Mutating a nanobody against the ribosomal processing cysteine protease Prp

Our target is Prp from Lactobacillales: MITGTFTRNNRGRIISIEITGHAGFGEEGEDIICAGISTLAYSVLNSIDSLAGFQPIVEIDEVEGGYLYAEMLEDLPQEKVNISQILLESLLVGFKTVKEEYPDYIKIRTINIEE

Our starting nanobody, numbered sequentially along its chain: QVQLVESGGGLVQAGGSLRLSCAASGSISEILVMGWYRQAPGKQREVVATSTSSGYAYYADSVKGRFTISRDNDKNTVDLQMNNLKPEDTADYYCRALIIRSDGSAGEYWGQGTQVTVSS

This is the structural model for those sequences.
Amino acid sequence: MITGTFTRNNRGRIISIEITGHAGFGEEGEDIICAGISTLAYSVLNSIDSLAGFQPIVEIDEVEGGYLYAEMLEDLPQEKVNISQILLESLLVGFKTVKEEYPDYIKIRTINIEE
Amino acid sequence: QVQLVESGGGLVQAGGSLRLSCAASGSISEILVMGWYRQAPGKQREVVATSTSSGYAYYADSVKGRFTISRDNDKNTVDLQMNNLKPEDTADYYCRALIIRSDGSAGEYWGQGTQVTVSS
């Protein structure tokens, strides 16, 4: 089970993502679902750097795998916020697309911060 | 009902060490991330170090190798060990957490801050 947790602030913007777990039965790199989710996540994080022009707070378990956390920076210019939010929303679309095909392997969790 | 309380700030000479501590209290179900931010006079607040419940940590480039964050999930505390302090580390230090409360609602919480002054 791969869990994607998307945390939104009180304005509805995605402020962090957390990706945990494995799809269950393959080694890393042989599990198409894990490879697909990892590719989507890295593409979005790299695109935030290249296209929005800032590096999020990122934590990855490079030893065991199966863990990624990223958090957006505070007090960014509106242009950078807009670009990064489009990229983050596209990641969520990707998770939903994979979940439609593999519902037993993907869980999407949304956390909405009050105030 | 949720509160973050910092302690451990003070005055120290360059090259010295301090340990900051932050405790979260109240009706808490889960702490998604806890960490330390700082703000020097006239500057924007910046991230220093954060830790998720997984135990992995992020550090700002300016503090890597000198600062160590540690989190105790049983006590809902996060500590920041600051070694080899420099005058540019002088700032108000704030604890921040994203917390899911016992009723299932979530919030962002900040402490009141603790002052760190590093003299040359």

Every structure and effect we discuss comes from computation, and none has been measured in an experiment.

1. We begin in the binder's CDR2, with Y to V at position 56 and A to K at position 57. Y56 rests against target E59 and D61 and hydrogen bonds to D61, while A57 only grazes E59. These mutations are predicted to be detrimental to binding, so the starting design remains the current lead. Valine reaches target E59, I60, D61 and Y67 but cannot supply the hydrogen bond, a plausible cost. The lysine forms no salt bridge with E59.

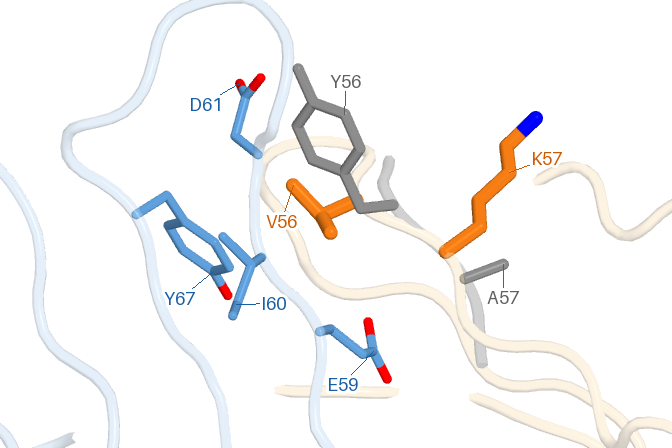
Y56V and A57K beside target E59, I60, D61 and Y67, with old side chains in gray, new ones in orange and target residues in blue. Dashes in these pictures mark polar contacts in a single prediction; the discussion ignores those that don't recur across predictions.

2. Next come T to S at position 52 and Y to N at position 56. T52 lies against target Y67 and Y69 and hydrogen bonds to Y67, and Y56 holds target D61. The variant is predicted to bind more strongly and becomes the current lead. S52 keeps threonine's contacts and adds side-chain and backbone hydrogen bonds to target E59, while binder S53 bonds to target E18. N56 merely rests on D61. Shedding a methyl group may let the loop settle closer, though the mutations are not separated.

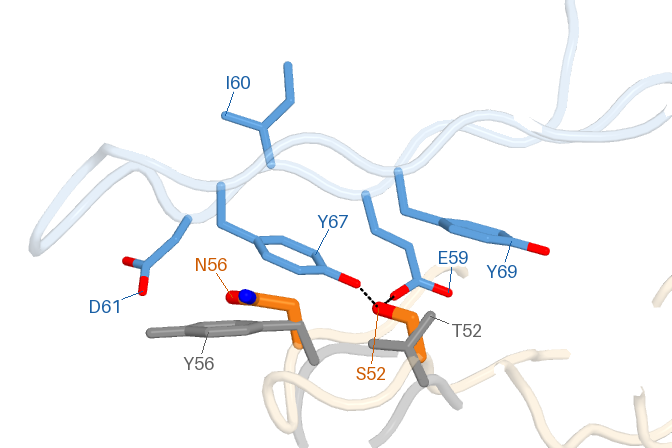
T52S and Y56N with target E59, D61, Y67 and Y69.

3. This step combines V to Q at position 33, N to R at position 56 and R to V at position 101. The old residues contact target Y69, D61 and E114 respectively, the last through a salt bridge. With these mutations, the binder is expected to fall far below the current lead. No reliable complex emerges, leaving no contacts to inspect. Removing the salt bridge and putting a polar group against the Y69 ring are both possible causes.

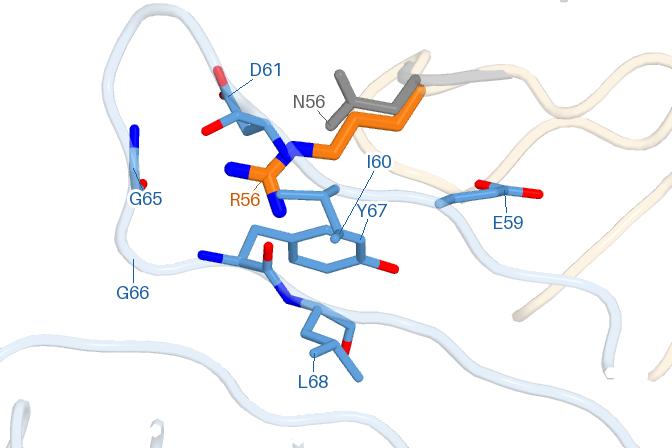
N56R near target E59, D61 and Y67, with the variant overlaid on the earlier complex.

4. In CDR3 we try I to V at position 100 and E to I at position 108. I100 sits against target I111, and E108 just brushes target I113. The predicted effect on binding is neutral, and we keep the current lead. V100 still meets I111, I108 meets I113, and binder L98 gains contact with target T7 and I113. The salt bridge to target E74 passes from binder R45 to R96. Extra hydrophobic contact brings no clear net gain here.

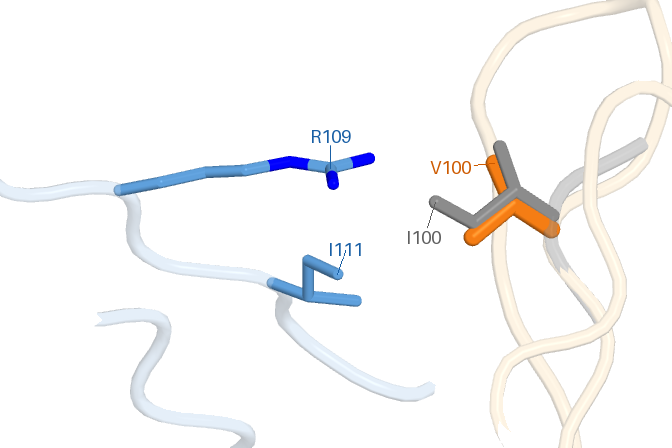
I100V beside target R109 and I111.

5. Now take V to L at position 33, N to R at position 56 and Y to N at position 58. V33 touches target Y69, N56 touches D61, and Y58 covers I57 and E59. This variant is predicted to bind far less strongly than the current lead and has no dependable placement on the target. Asparagine would give up the broad ring surface over I57. Arginine at 56 appears again in a poor variant despite the nearby acids, but so does a mutation at 33, so we cannot assign blame.

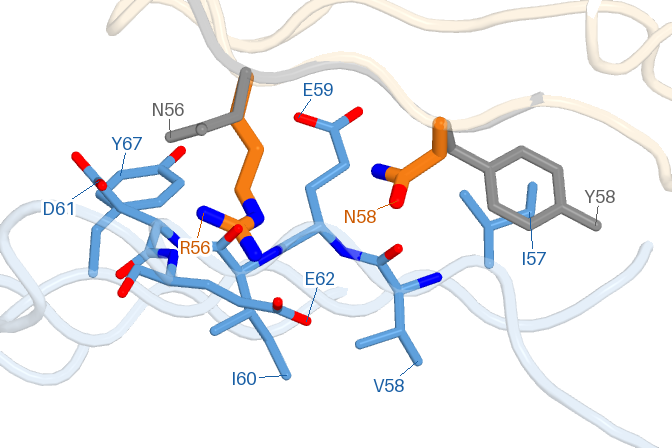
N56R and Y58N near target I57, E59, D61 and Y67, with the variant superimposed on the earlier complex.

6. We return to CDR3 with L to F at position 98 and G to W at position 107. L98 lightly touches target I15, S16, Y69, E71 and I113, and G107 grazes I113. With both aromatics, the binder is expected to underperform the current lead. F98 presses against target I15 and I113, and W107 against E114 and E115, but binder I100 loses target I111. The added bulk may shift the loop off an existing hydrophobic contact.

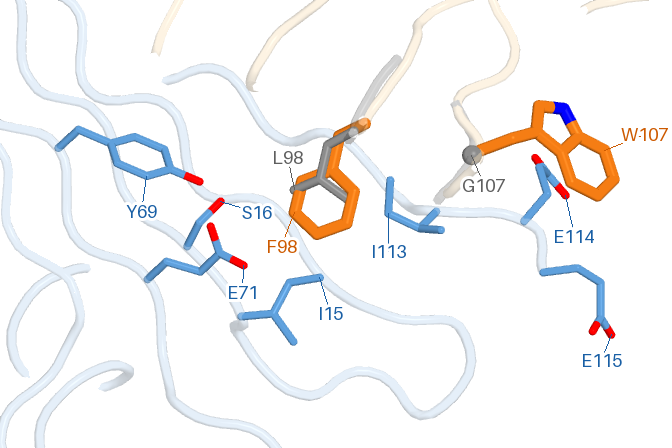
L98F and G107W with target I15, I113, E114 and E115.

7. Here we have S to T at position 52, S to G at position 54 and N to I at position 56. S52 hydrogen bonds to target E59 and Y67, S54 leans on Y67, and N56 on D61. The combination is predicted to harm binding and is dropped. T52 keeps the bond to Y67 but loses those to E59, and binder S53 releases target E18. G54 makes no consistent contact, while I56 lies against E59 and D61. The thinner hydrogen-bond network is a likely explanation.

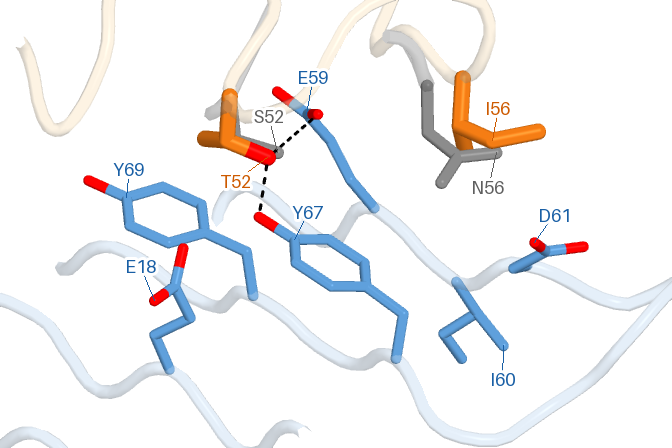
S52T and N56I with target E18, E59, D61, Y67 and Y69.

8. Consider Y to H at position 58 and A to R at position 106. Y58 covers target I57 and E59. A106 sits against target I113, its backbone hydrogen bonded to that of E114. Predicted binding is far weaker than for the current lead, and the complex cannot be modelled with confidence. Arginine may be too large where the backbones approach so closely, and histidine offers I57 a smaller, more polar ring.

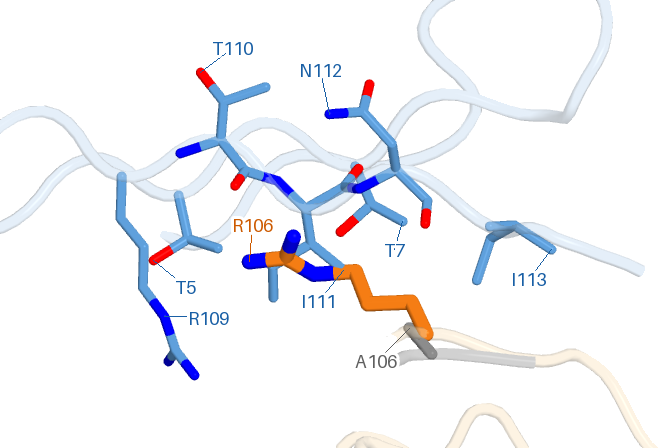
A106R near target I111, N112 and I113, with the variant overlaid on the earlier complex.

9. The mutations now are L to F at position 32, in CDR1, and G to P at position 107. L32 contacts target I111, and G107 skims I113. A binder carrying both is expected to trail the current lead by a wide margin. Its position on the target is uncertain, so we can only infer: phenylalanine may crowd I111, or proline may distort the backbone next to the bond with target E114.

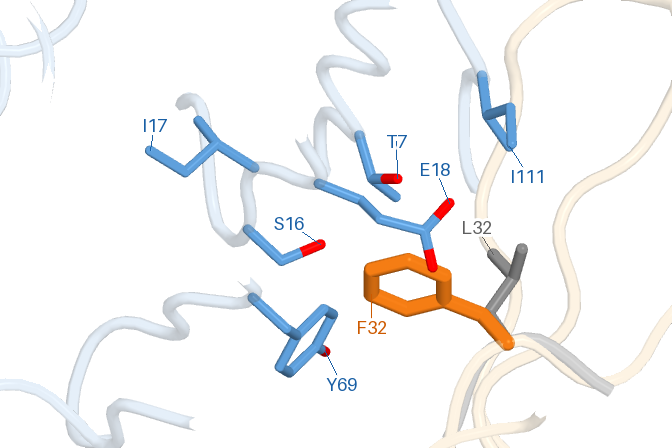
L32F near target T7, E18, Y69 and I111, with the variant superimposed on the earlier complex.

10. We next make S to G at position 54 and A to G at position 106. S54 rests on target Y67, while A106 touches I113 and pairs with the E114 backbone. These mutations are predicted to benefit binding, and both enter the current lead. G106 now pairs with the backbones of target N112 and E114. The backbones of binder S53 and G54 bond to Y67, and N56 trades its D61 contact for bonding to the target's I60 backbone. Glycine probably allows a closer approach, outweighing the loss of binder L32's contact with I111 and the new proximity of like charges, binder E30 and target E18. G54 brought no such bonding in step 7, so context seems to matter.

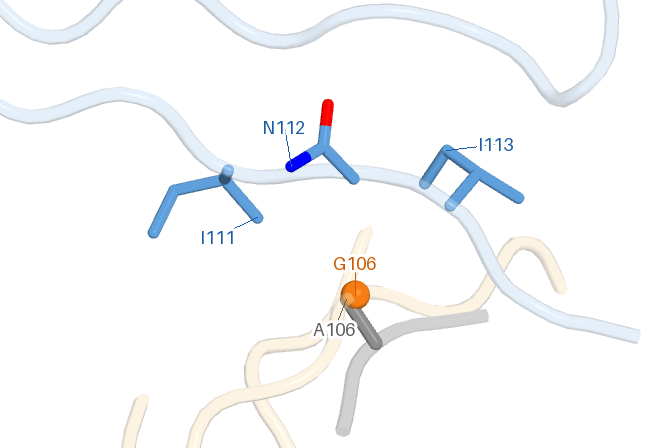
A106G beside target I111, N112 and I113.

11. This step pairs T to I at position 50 with I to V at position 100. T50 hydrogen bonds to target E59, and I100 contacts I111. The variant is predicted to bind less strongly than the current lead. I50 touches target I57 but cannot bond to E59, while V100 retains I111. Binder Y37 gains a bond to target E71, but Y58 loses E59 and W110 loses E74. Since valine was tolerated in step 4, the missing hydroxyl at 50 is the likelier cause.

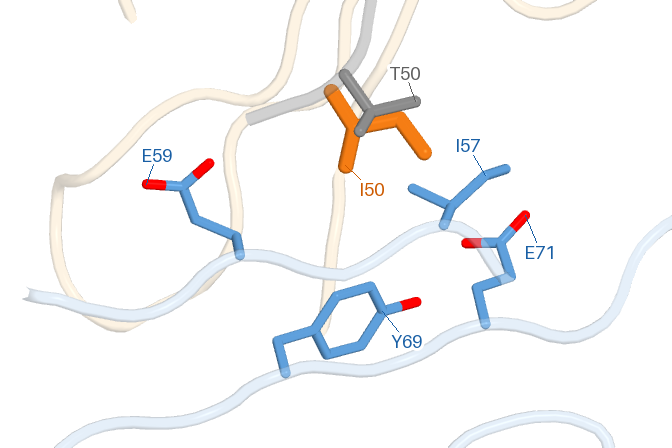
T50I among target I57, E59, Y69 and E71.

12. Now we try S to R at position 52 and G to S at position 106. S52 bonds to target E59 and Y67 and touches Y69, and G106 pairs with N112 and E114. With these mutations, the binder is expected to do far worse than the current lead. No trustworthy arrangement is found. Arginine complements E59 in charge but may not fit beside the tyrosines, and serine may obstruct the backbone pairing.

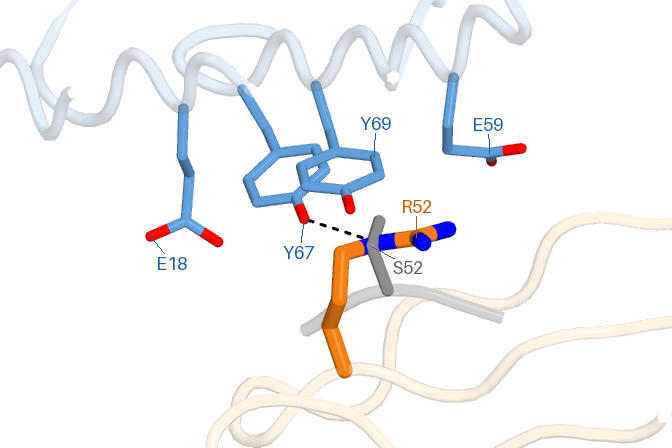
S52R with target E18, E59, Y67 and Y69.

13. Within CDR2, we make S to E at position 52 and Y to P at position 58. S52 bonds to target E59 and Y67, and Y58 lies over I57 and E59. The pair is predicted to be severely detrimental to binding, and the binding mode is unresolved. Glutamate would put a negative charge beside E59, while proline removes the aromatic ring and constrains the backbone. Either could be responsible.

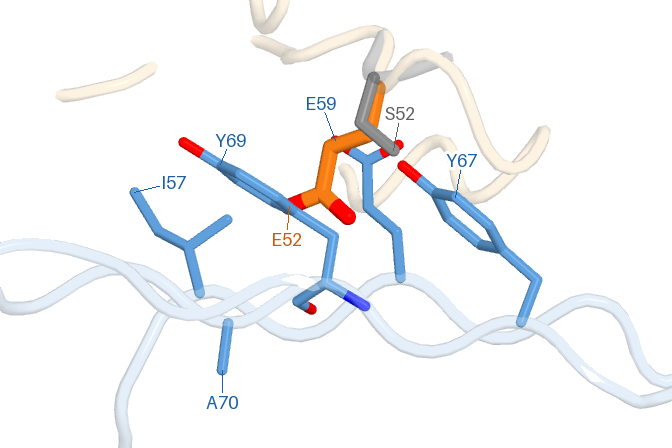
S52E near target E59, Y67 and Y69, with the variant overlaid on the earlier complex.

14. Here are S to T at position 52, I to R at position 100 and G to A at position 106. S52 engages target E59, Y67 and Y69, I100 meets I111, and G106 bonds to N112 and E114. The variant's predicted binding is far below that of the current lead, with no reliable complex. Both 52 and 106 regain a methyl group, and arginine brings a charge to a hydrophobic contact.

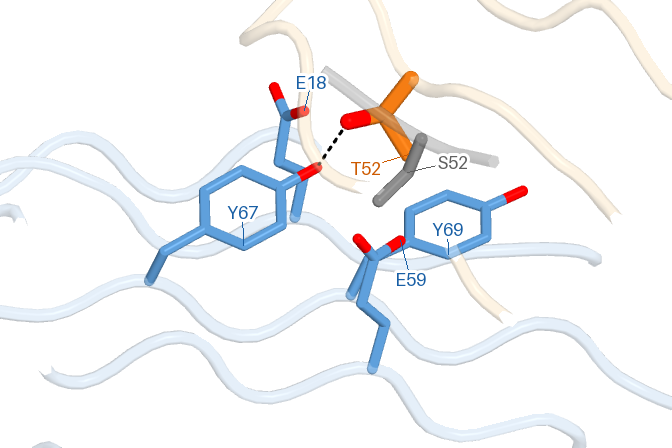
S52T with target E18, E59, Y67 and Y69.

15. We take just S to T at position 52 and G to A at position 106, again at the contacts with target E59, Y67 and Y69, and with N112 and E114. This binder is also expected to fall far short of the current lead, so the previous drop does not require R100. This time we can see contacts. T52 keeps all of serine's, whereas A106 touches I113 and loses the bond to N112. Binder S53 and G54 lose their backbone bonds to Y67, although L32 regains I111 and N56 regains D61. The methyl groups may prevent close backbone contact, but their effects are not separated.

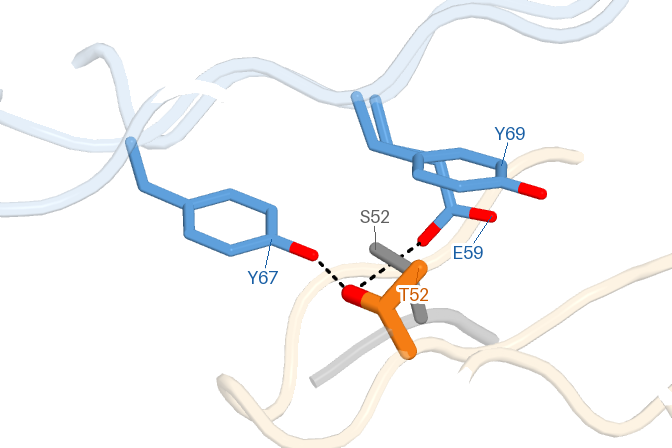
S52T beside target E59, Y67 and Y69.

16. Next are S to T at position 51 and G to T at position 55. S51 grazes target E59, and G55 lightly touches E59, I60, D61 and Y67. The mutations are predicted to weaken binding and are not kept. Neither threonine makes a firm contact, and binder S52 no longer rests against Y67. These small contact changes explain little, though the CDR2 turn may need the flexibility of G55.

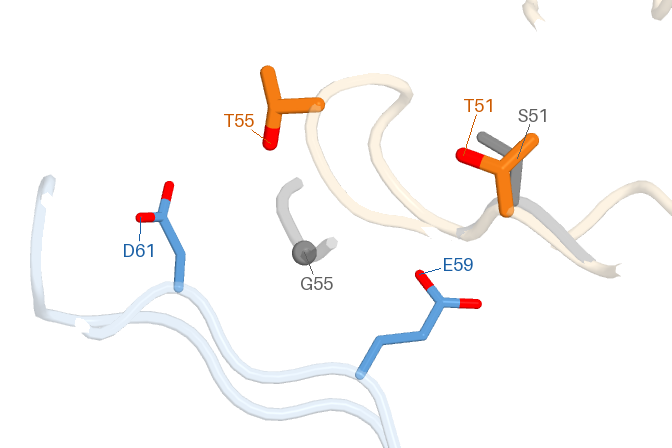
G55T and S51T near target E59 and D61, with the earlier binder overlaid on the new complex.

17. We combine V to T at position 33, Y to R at position 58 and G to L at position 107. V33 contacts target Y69, Y58 covers I57 and E59, and G107 brushes I113. The variant is predicted to bind far more weakly than the current lead and finds no convincing placement. Each of these positions has featured in earlier poor variants, suggesting that their original side chains suit the site, though none is tested alone.

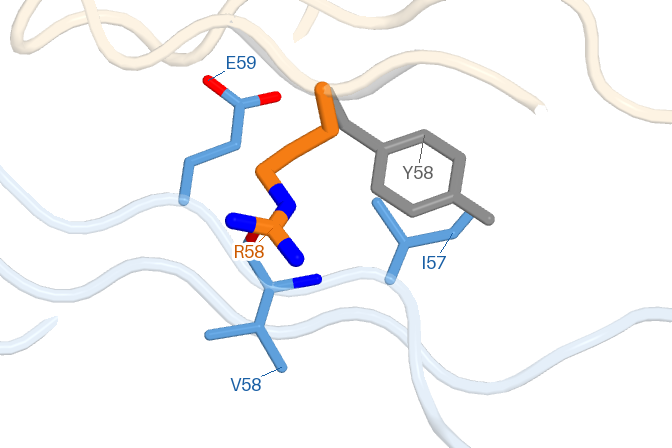
Y58R near target I57, V58 and E59, with the variant superimposed on the earlier complex.

18. This step brings N to Y at position 56, A to P at position 57 and I to V at position 100. N56 bonds to the target's I60 backbone, A57 grazes E59, and I100 contacts I111. With these mutations, the binder is expected to outbind the current lead, and it takes its place. Y56 lies against target I60, D61 and Y67 and hydrogen bonds to D61. P57 still only grazes E59, and V100 keeps I111. Binder S51 gains a backbone bond to E59, while S52 stops resting on Y67 and Y58 on E59. Tyrosine's broader contact and stiffening by proline may both contribute.

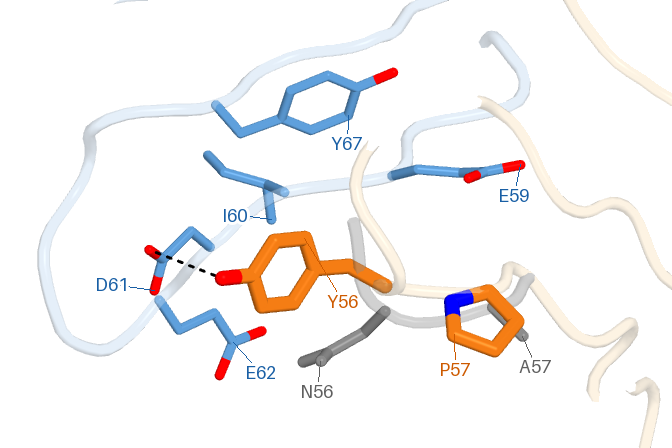
N56Y and A57P with target E59, I60, D61 and Y67.

That variant is the best overall: QVQLVESGGGLVQAGGSLRLSCAASGSISEILVMGWYRQAPGKQREVVATSSSGGYPYYADSVKGRFTISRDNDKNTVDLQMNNLKPEDTADYYCRALIVRSDGSGGEYWGQGTQVTVSS

It differs from the start by T to S at position 52, S to G at 54, A to P at 57, I to V at 100 and A to G at 106, with the original Y56 restored. Its interface is modelled with confidence, and it is predicted to bind far better than the starting nanobody.

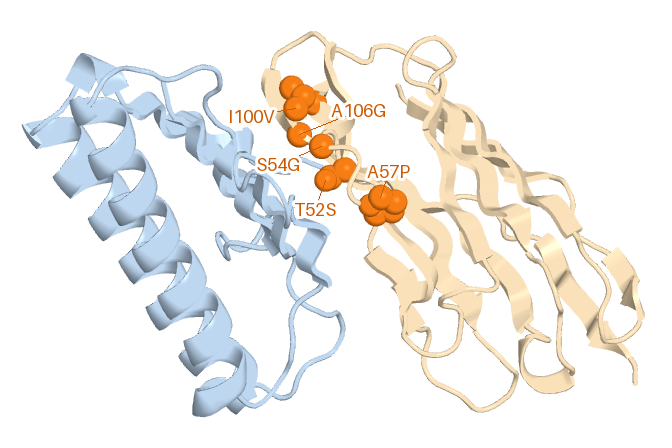
The whole final complex, with the target in pale blue, the binder in pale orange and side chains that differ from the start as orange spheres.

So what does Prp want from a binder? Around target E59 and Y67, the predictions favor a compact, hydrogen-bonding CDR2, with small hydroxyl side chains in T50 and S52 and glycines at 54 and 55. They favor Y58 over target I57, and Y56 reaching D61, although asparagine also serves at 56. In CDR3, they favor G106, whose backbone pairs with target N112 and E114, and a modest aliphatic residue, valine or isoleucine, at 100 against target I111.

Binder V33 on target Y69, L98 on I15 and R101 at E114 also persist. So do several contacts never tested by mutation: binder V47 on target I57, W110 on E74, and salt bridges from binder E30, R45 and R96 to target R109, E74 and E71.

With the caution that mutations always come in groups, the predictions argue against bulk at binder positions 32, 98, 106 and 107, against replacing V33 or Y58, and against charged residues at 52 or arginine at 56. Although this face of the target is acidic, they favor small residues and close backbone hydrogen bonding over added positive charge.